The target is a DUF4355 domain-containing protein from Bacillota, and the sequence used here may be just one domain of it.

Target sequence: MNAEQKAEYQRKQTEEKLAKREAEVTRRELMAEAKVQLADKGLPVGLAAVLDYTGADECKTSIETVSKAFAEAVECAVNERMKGNPPKAGSPTGKKDPFLEGLGV

The starting design is an 87-residue minibinder: SEEEEEKKEKKLKKILKTLLEAMVDWLIENGLIEDEEDDEDYEVEINGVKVEFKNKKLVKKLFEYFPENVIEKVFNILKKLLKISKN

Predicted complex (target, then binder):
Amino acid sequence: MNAEQKAEYQRKQTEEKLAKREAEVTRRELMAEAKVQLADKGLPVGLAAVLDYTGADECKTSIETVSKAFAEAVECAVNERMKGNPPKAGSPTGKKDPFLEGLGV
Amino acid sequence: SEEEEEKKEKKLKKILKTLLEAMVDWLIENGLIEDEEDDEDYEVEINGVKVEFKNKKLVKKLFEYFPENVIEKVFNILKKLLKISKN
Repeated sequence: MNAEQKAEYQRKQTEEKLAKREAEVTRRELMAEAKVQLADKGLPVGLAAVLDYTGADECKTSIETVSKAFAEAVECAVNERMKGNPPKAGSPTGKKDPFLEGLGV
Repeated sequence: SEEEEEKKEKKLKKILKTLLEAMVDWLIENGLIEDEEDDEDYEVEINGVKVEFKNKKLVKKLFEYFPENVIEKVFNILKKLLKISKN
């Protein structure tokens, strides 16, 4: 390896180090913003640990995907609990509904 | 590569552990369960991914509130989001 090849190699290494530093700064900035957005949505900020921070678009998509998935899980959990506890008060009981009367249920 | 496969498996374990902890935290923050101390370790397995959870009582309450199939669906969505699983 001649001196010219060594100089070029060192230049590429320096450029790689700068790119890694820039990506790390971007990752930290995106994670801080993601924590704010998760908190605003009422989601645990610990979910920031599993988002994609390779870029702003990837971060936005991962926040949206995680938020939707978690909301569906909450909705399913709420629906299961309502099935297990029949309503006692504030619900009409046994009154005929013209639509339901036709179905026999 | 095998090195990428190992990194993906570590990510899967981290994702699952983070998801379970987040769901427990959500339940506690909304007053749906109480935060109880329990030093008993419990292993949770979803889709072949195993993680240790330090509070067995909270994990049991979590599964009473969030059915395992719902947790599995969320975990599968997270795996697809991060492009970790080929399945």

The site is mostly helical and largely nonpolar. Helix 1 of the binder lies against target P44, L47, V50 and F70. Binder helix 3, the loop before it and the end of helix 2 follow the target's helical surface from S62 to R81. All structures and binding effects described here are computed, and none has been measured. Each variant is compared with the parent sequence, meaning the best design so far, and every replacement is in the binder.

The first variant, F66S, ranks far lower than the starting design. Binder F66 reaches from a loop onto target A73, V74 and A77, whereas the serine variant cannot be placed on the target with confidence. Alanines leave room on a helix for a broad ring to lie close, and a small polar serine probably cannot cover that surface.

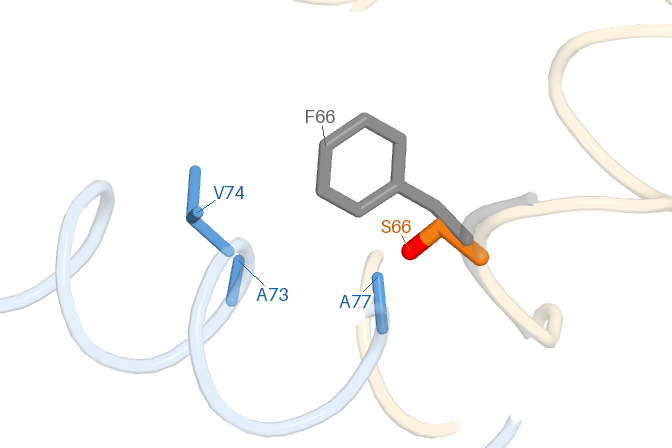
F66S is overlaid on the earlier pose beside target A73, V74 and A77, with the old side chain gray, the new one orange and target residues blue. These views use one predicted model apiece and draw its polar contacts as dashes; a bond that most other predictions lack is treated as absent in the text.

L81Y, in helix 3, ranks about level with the parent sequence. Leucine rests on target S62, while the larger tyrosine also reaches T61 and T65. The pose shifts, however, and helix 1 gains some contacts while losing others, including that of binder W26 with target P44. Gains and losses may cancel, and the leucine stays.

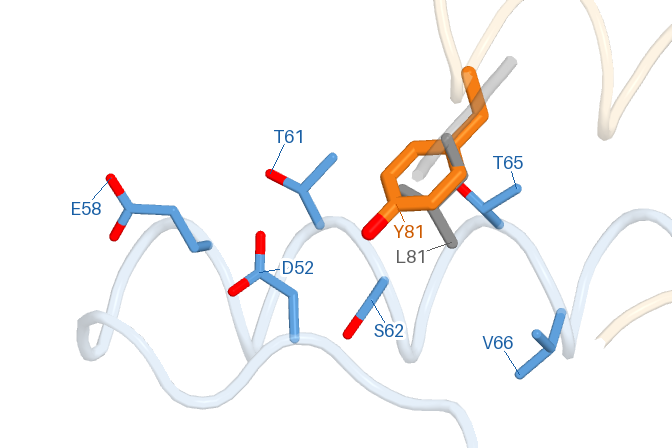
L81Y is shown with target T61, S62 and T65.

V74T, also in helix 3, is computed to be favorable. Valine touches target A69; threonine touches both A69 and A73, and binder L19 now meets target F70. Threonine keeps valine's branched shape but trades a methyl for a hydroxyl. No new hydrogen bond to the target appears, so a subtle improvement in seating is a plausible explanation. This variant becomes the parent sequence.

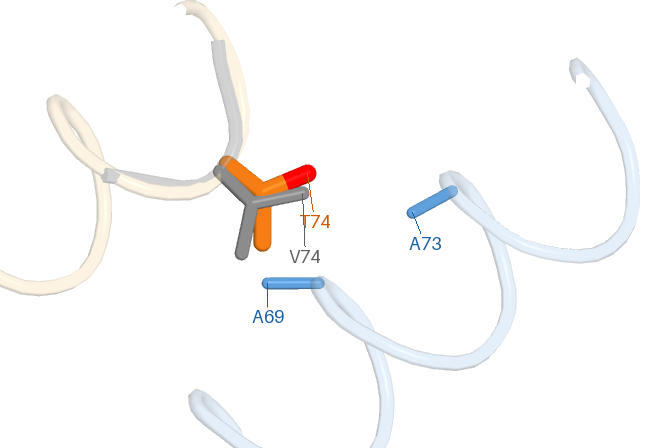
V74T appears beside target A69 and A73, with the old binder overlaid on the new pose.

Together, I15A, I77T and L78I leave the ranking essentially unchanged and are not kept. In helix 1, alanine only grazes target V50, which isoleucine had covered. In helix 3, threonine preserves the contact with target A69, and position 78 moves from target V66 to V50. One side chain may be taking over the nonpolar surface that another gives up.

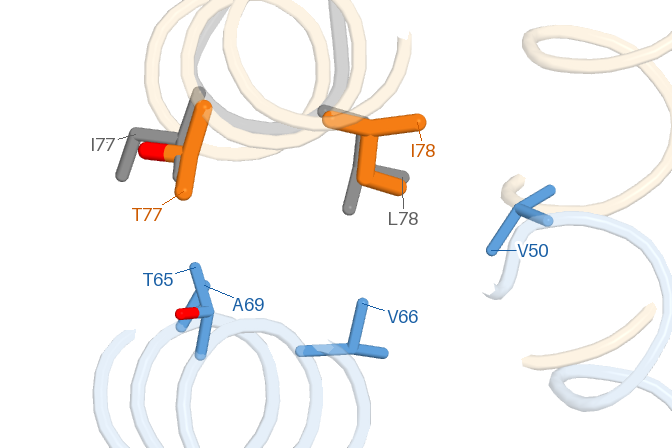
I77T and L78I are drawn with target V50, V66 and A69.

The variant carrying M23V, E45W, F66W and S85V ranks lower. Binder position 23 still meets target F70, and positions 45 and 85 have no lasting contact before or after. Tryptophan at 66 keeps phenylalanine's partners and adds target F70, but binder T74 and L81 lose target A69 and S62, respectively. The bigger ring may disturb helix 3, although its effect is not isolated.

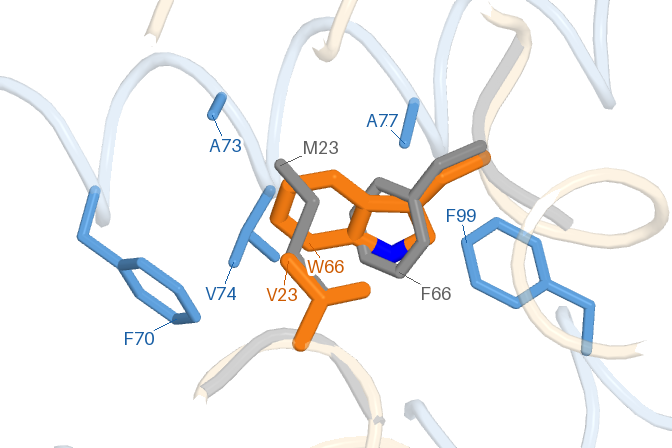
F66W and M23V appear with target F70, A73, V74 and A77, with the old binder overlaid on the new pose.

A22G, L81I and L82N are computed to be roughly neutral as a set. Glycine removes the helix 1 methyl group that sat against target P44, L47 and F70. Isoleucine at 81 lies against target L51, T65 and V66, and asparagine at 82 exchanges nonpolar contact with target V50 for a hydrogen bond to its backbone. A loss on helix 1 could be masking a gain on helix 3. The parent sequence stands.

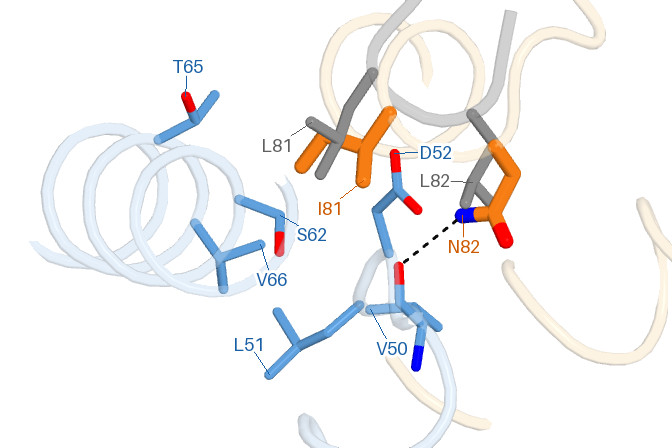
L81I and L82N are shown among target V50, L51, T65 and V66.

With E45R, E64R and L78I, the design ranks about the same, so none is carried forward. Binder position 45, on a strand, stays out of the interface, and position 64 loses only a glancing touch with target R81. Isoleucine at 78 again trades target V66 for V50. Reversing charges with so little contact, and swapping one valine partner for another, apparently changes little.

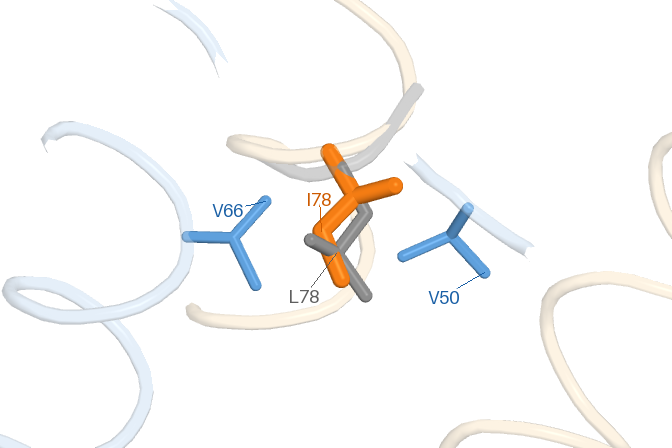
L78I is drawn with target V50 and V66, with the old binder overlaid on the new pose.

T18M, in helix 1, is computed to be unfavorable. Threonine sits on target V50, and the longer methionine extends to G46 and L47 as well. The pose shifts, bringing binder L81 onto target V66 but separating binder L19 from target F70. A side chain can touch more of the target and still fit less well, here probably by displacing its own helix.

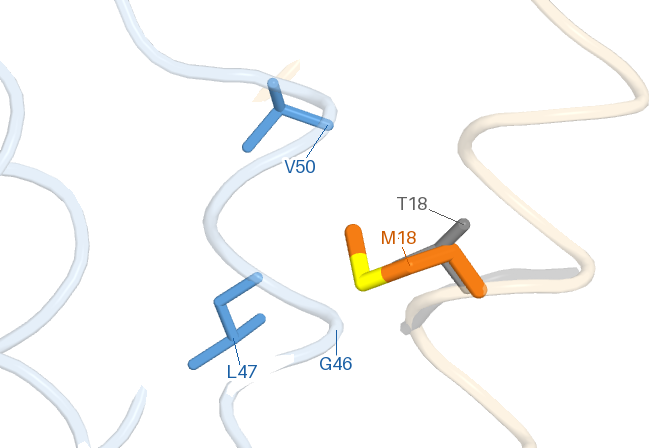
T18M appears beside target G46, L47 and V50, with the old binder overlaid on the new pose.

Combining A22L, E45L, K79R and L82V gives a variant that ranks lower. Leucine at 22 keeps target L47 and F70 but exchanges P44 for G46, and in the shifted pose binder W26 also leaves target P44. Valine at 82 loses leucine's contact with target V50, while positions 45 and 79 remain unengaged. Crowding under helix 1, the lost contact at 82, or both could be responsible.

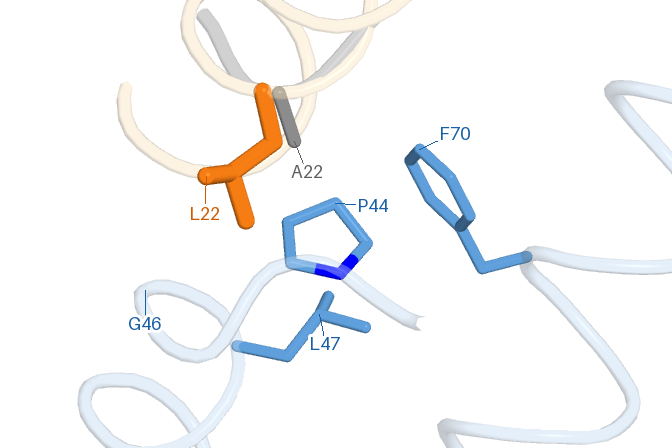
A22L is shown with target P44, G46, L47 and F70, with the old binder overlaid on the new pose.

E43D, E45D, Y65S and F66R together are computed to be strongly unfavorable, and no reliable pose emerges. The two strand glutamates had no stable target partners, but binder Y65 lay against target R81 and binder F66 covered target A73, V74 and A77. Charged arginine is a poor match for that nonpolar patch. Given F66S, the replacement at 66 is the leading suspect, though the others may contribute.

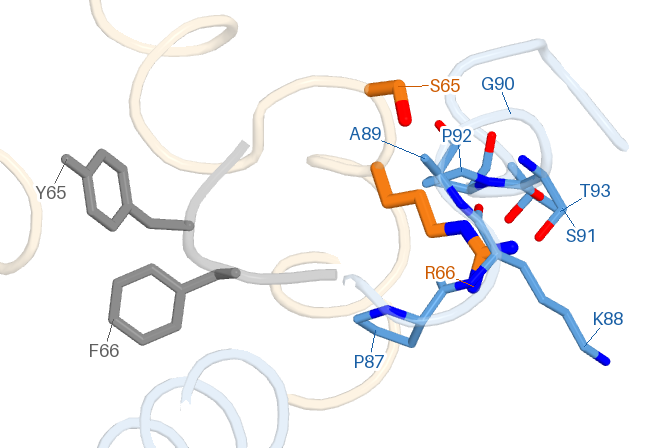
F66R and Y65S are overlaid on the earlier pose, with target P87 through T93 drawn.

L78I, L81V and L82N, all in helix 3, rank higher as a group. Isoleucine at 78 now bridges target V50 and V66, valine at 81 adds target V66 to S62 and T65, and asparagine at 82 hydrogen-bonds to the backbone of target V50. L78I and L82N have each appeared in neutral variants, so the benefit may depend on the compact valine or on how the three fit together. All three enter the parent sequence.

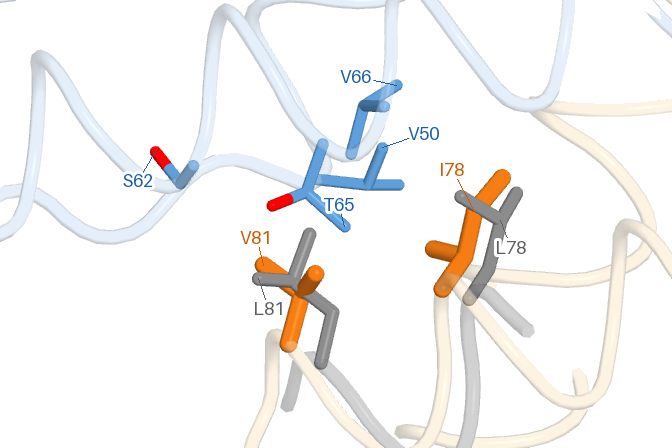
L81V and L78I are drawn against target V50, S62, T65 and V66.

The set L19P, I77E and I78M is computed to be unfavorable. Proline, which tends to disrupt helices, only brushes target F70 where leucine had rested on it. Glutamate at 77 keeps target A69 but brings a charge beside it, and methionine at 78 holds target V66 while releasing V50. Binder K14 gains a backbone hydrogen bond at target A49, yet binder I15 and T74 lose contacts. Any of the three replacements could be costly.

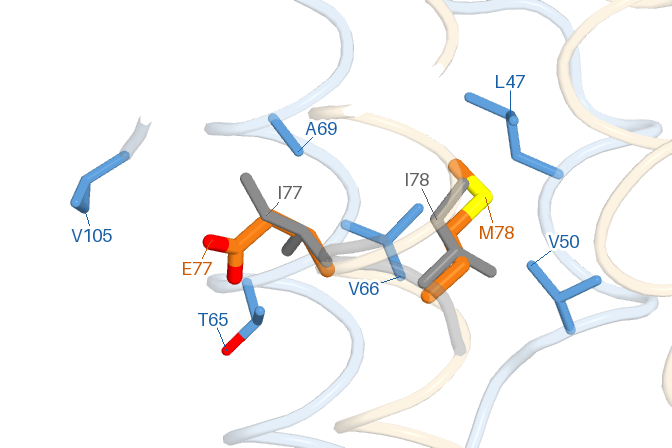
I78M and I77E are shown with target V50, V66 and A69.

V70A alone makes no clear difference to the ranking and is not adopted here. At this helix 3 position, alanine touches target A73 and C76 just as valine does, which suggests that a single methyl group is enough.

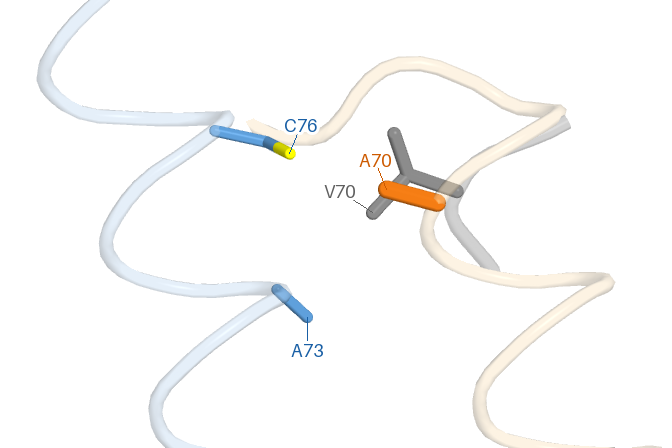
V70A is shown beside target A73 and C76.

With Y65F, T74S, I78L and V81Y, the design ranks lower. Phenylalanine at 65 adds target A77, and tyrosine at 81 hydrogen-bonds to the backbone of target E58 and S62. However, that tyrosine gives up target V66, leucine at 78 gives up target V50, and serine at 74 only skims target A69. The new hydrogen bonds seem not to repay the lost nonpolar packing.

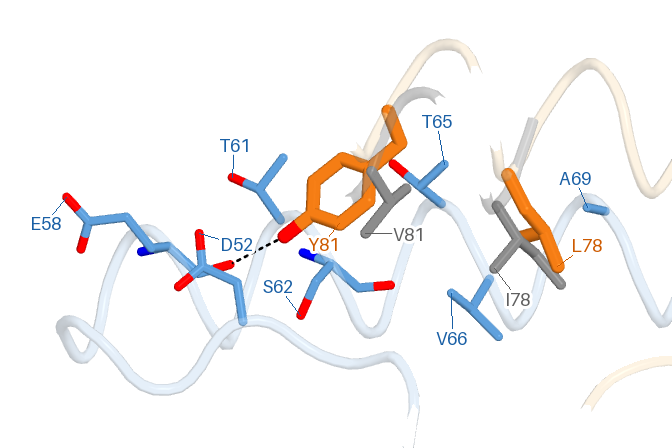
V81Y and I78L appear with target E58, S62, T65 and V66.

E29Q, E37I, L62V and V70A are jointly computed to be favorable, and all are carried forward. Glutamine at 29, in helix 1, makes faint new contact with target G42, L43 and P44. Positions 37 and 62 have no persistent target partner, and position 70 keeps target A73 and C76. Elsewhere, binder W26, L32 and Y65 gather on target F99, with Y65 leaving target R81. This hydrophobic cluster may supply the gain. V70A was neutral alone, and the contacts do not reveal which replacement brings the cluster about.

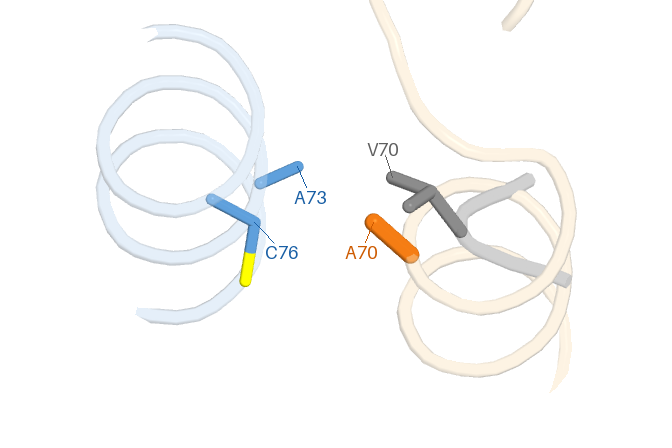
V70A is drawn with target A73 and C76 in this variant.

A variant with E64R, F66G and A70Q ranks lower. Position 64 loses a backbone hydrogen bond with target R81, and glycine at 66 leaves only slight contact with target A73 and A77. Glutamine at 70 retains alanine's partners. Binder Y65 returns to target R81, and the cluster around target F99 dissolves. The outcome fits a need for the ring at 66, without isolating it.

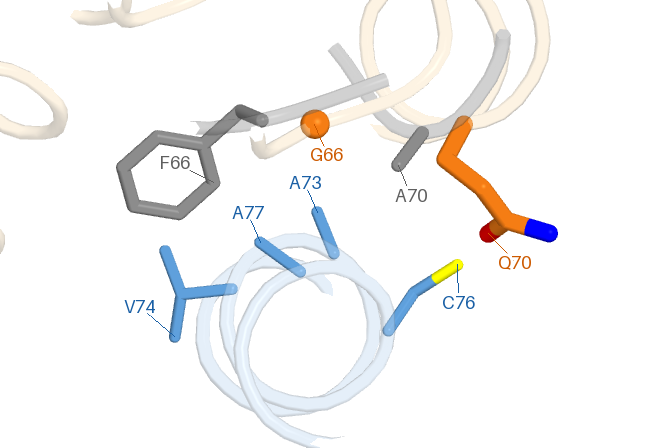
A70Q and F66G are shown with target A73, V74, C76 and A77.

L32Y, N47G and I77T together rank about even with the parent sequence, which is retained. Tyrosine at loop position 32 meets target M82 instead of P98 and F99, and binder W26 and Y65 also leave target F99. Threonine at 77 keeps target A69, binder T74 gains a hydrogen bond to that residue's backbone, and position 47 stays out of contact. Either the new contacts compensate, or the cluster on target F99 is dispensable.

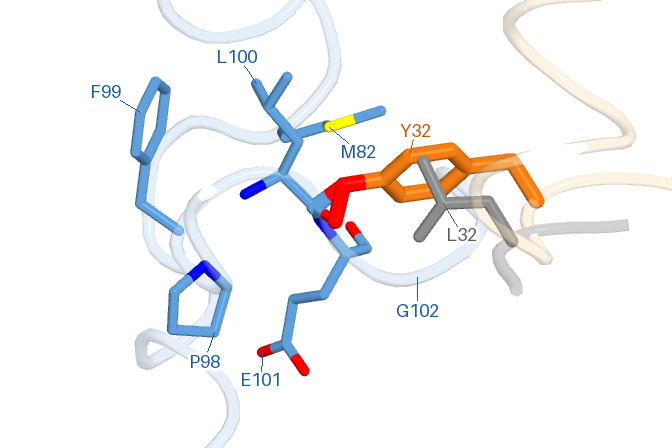
L32Y appears with target M82, P98 and F99.

The best design overall carries E29Q, E37I, L62V, V70A, V74T, L78I, L81V and L82N. It ranks far higher than the start, and its interface is predicted with confidence.

Final sequence: SEEEEEKKEKKLKKILKTLLEAMVDWLIQNGLIEDEIDDEDYEVEINGVKVEFKNKKLVKKVFEYFPENAIEKTFNIIKKVNKISKN

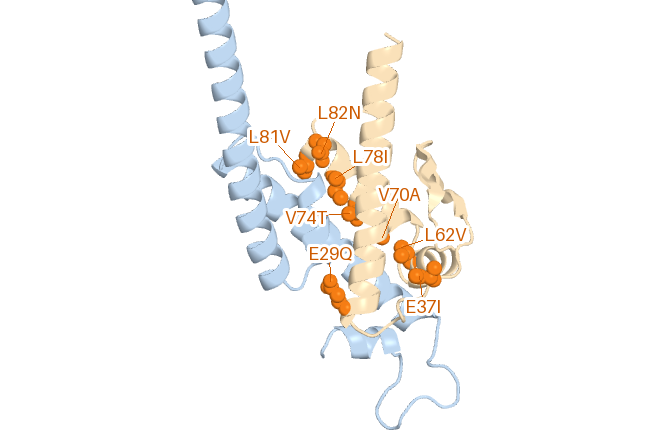
The whole final complex shows the target in pale blue and the binder in pale orange, with side chains that differ from the start as orange spheres.

Against this target, the predictions most clearly favor phenylalanine at binder position 66, lying across target A73, V74 and A77. Along helix 3 they favor compact side chains: alanine or valine at 70, threonine at 74 on target A69, isoleucine at 78 between target V50 and V66, and valine at 81, accompanied by asparagine at 82 bonding to the target backbone. Binder K73 and K83 add salt bridges to target E72 and D52 in the final model, though no variant tests them.

On helix 1, the predictions favor keeping T18 and A22 small, with binder L19, M23 and W26 covering target F70. Binder W26, L32 and Y65 can also engage target F99, although that contact may be replaceable. The changes to avoid, several seen only in combination, are replacing F66, adding bulk at 18 or 22, putting proline into helix 1, and giving up packing on target V50, V66 and A69 for peripheral hydrogen bonds.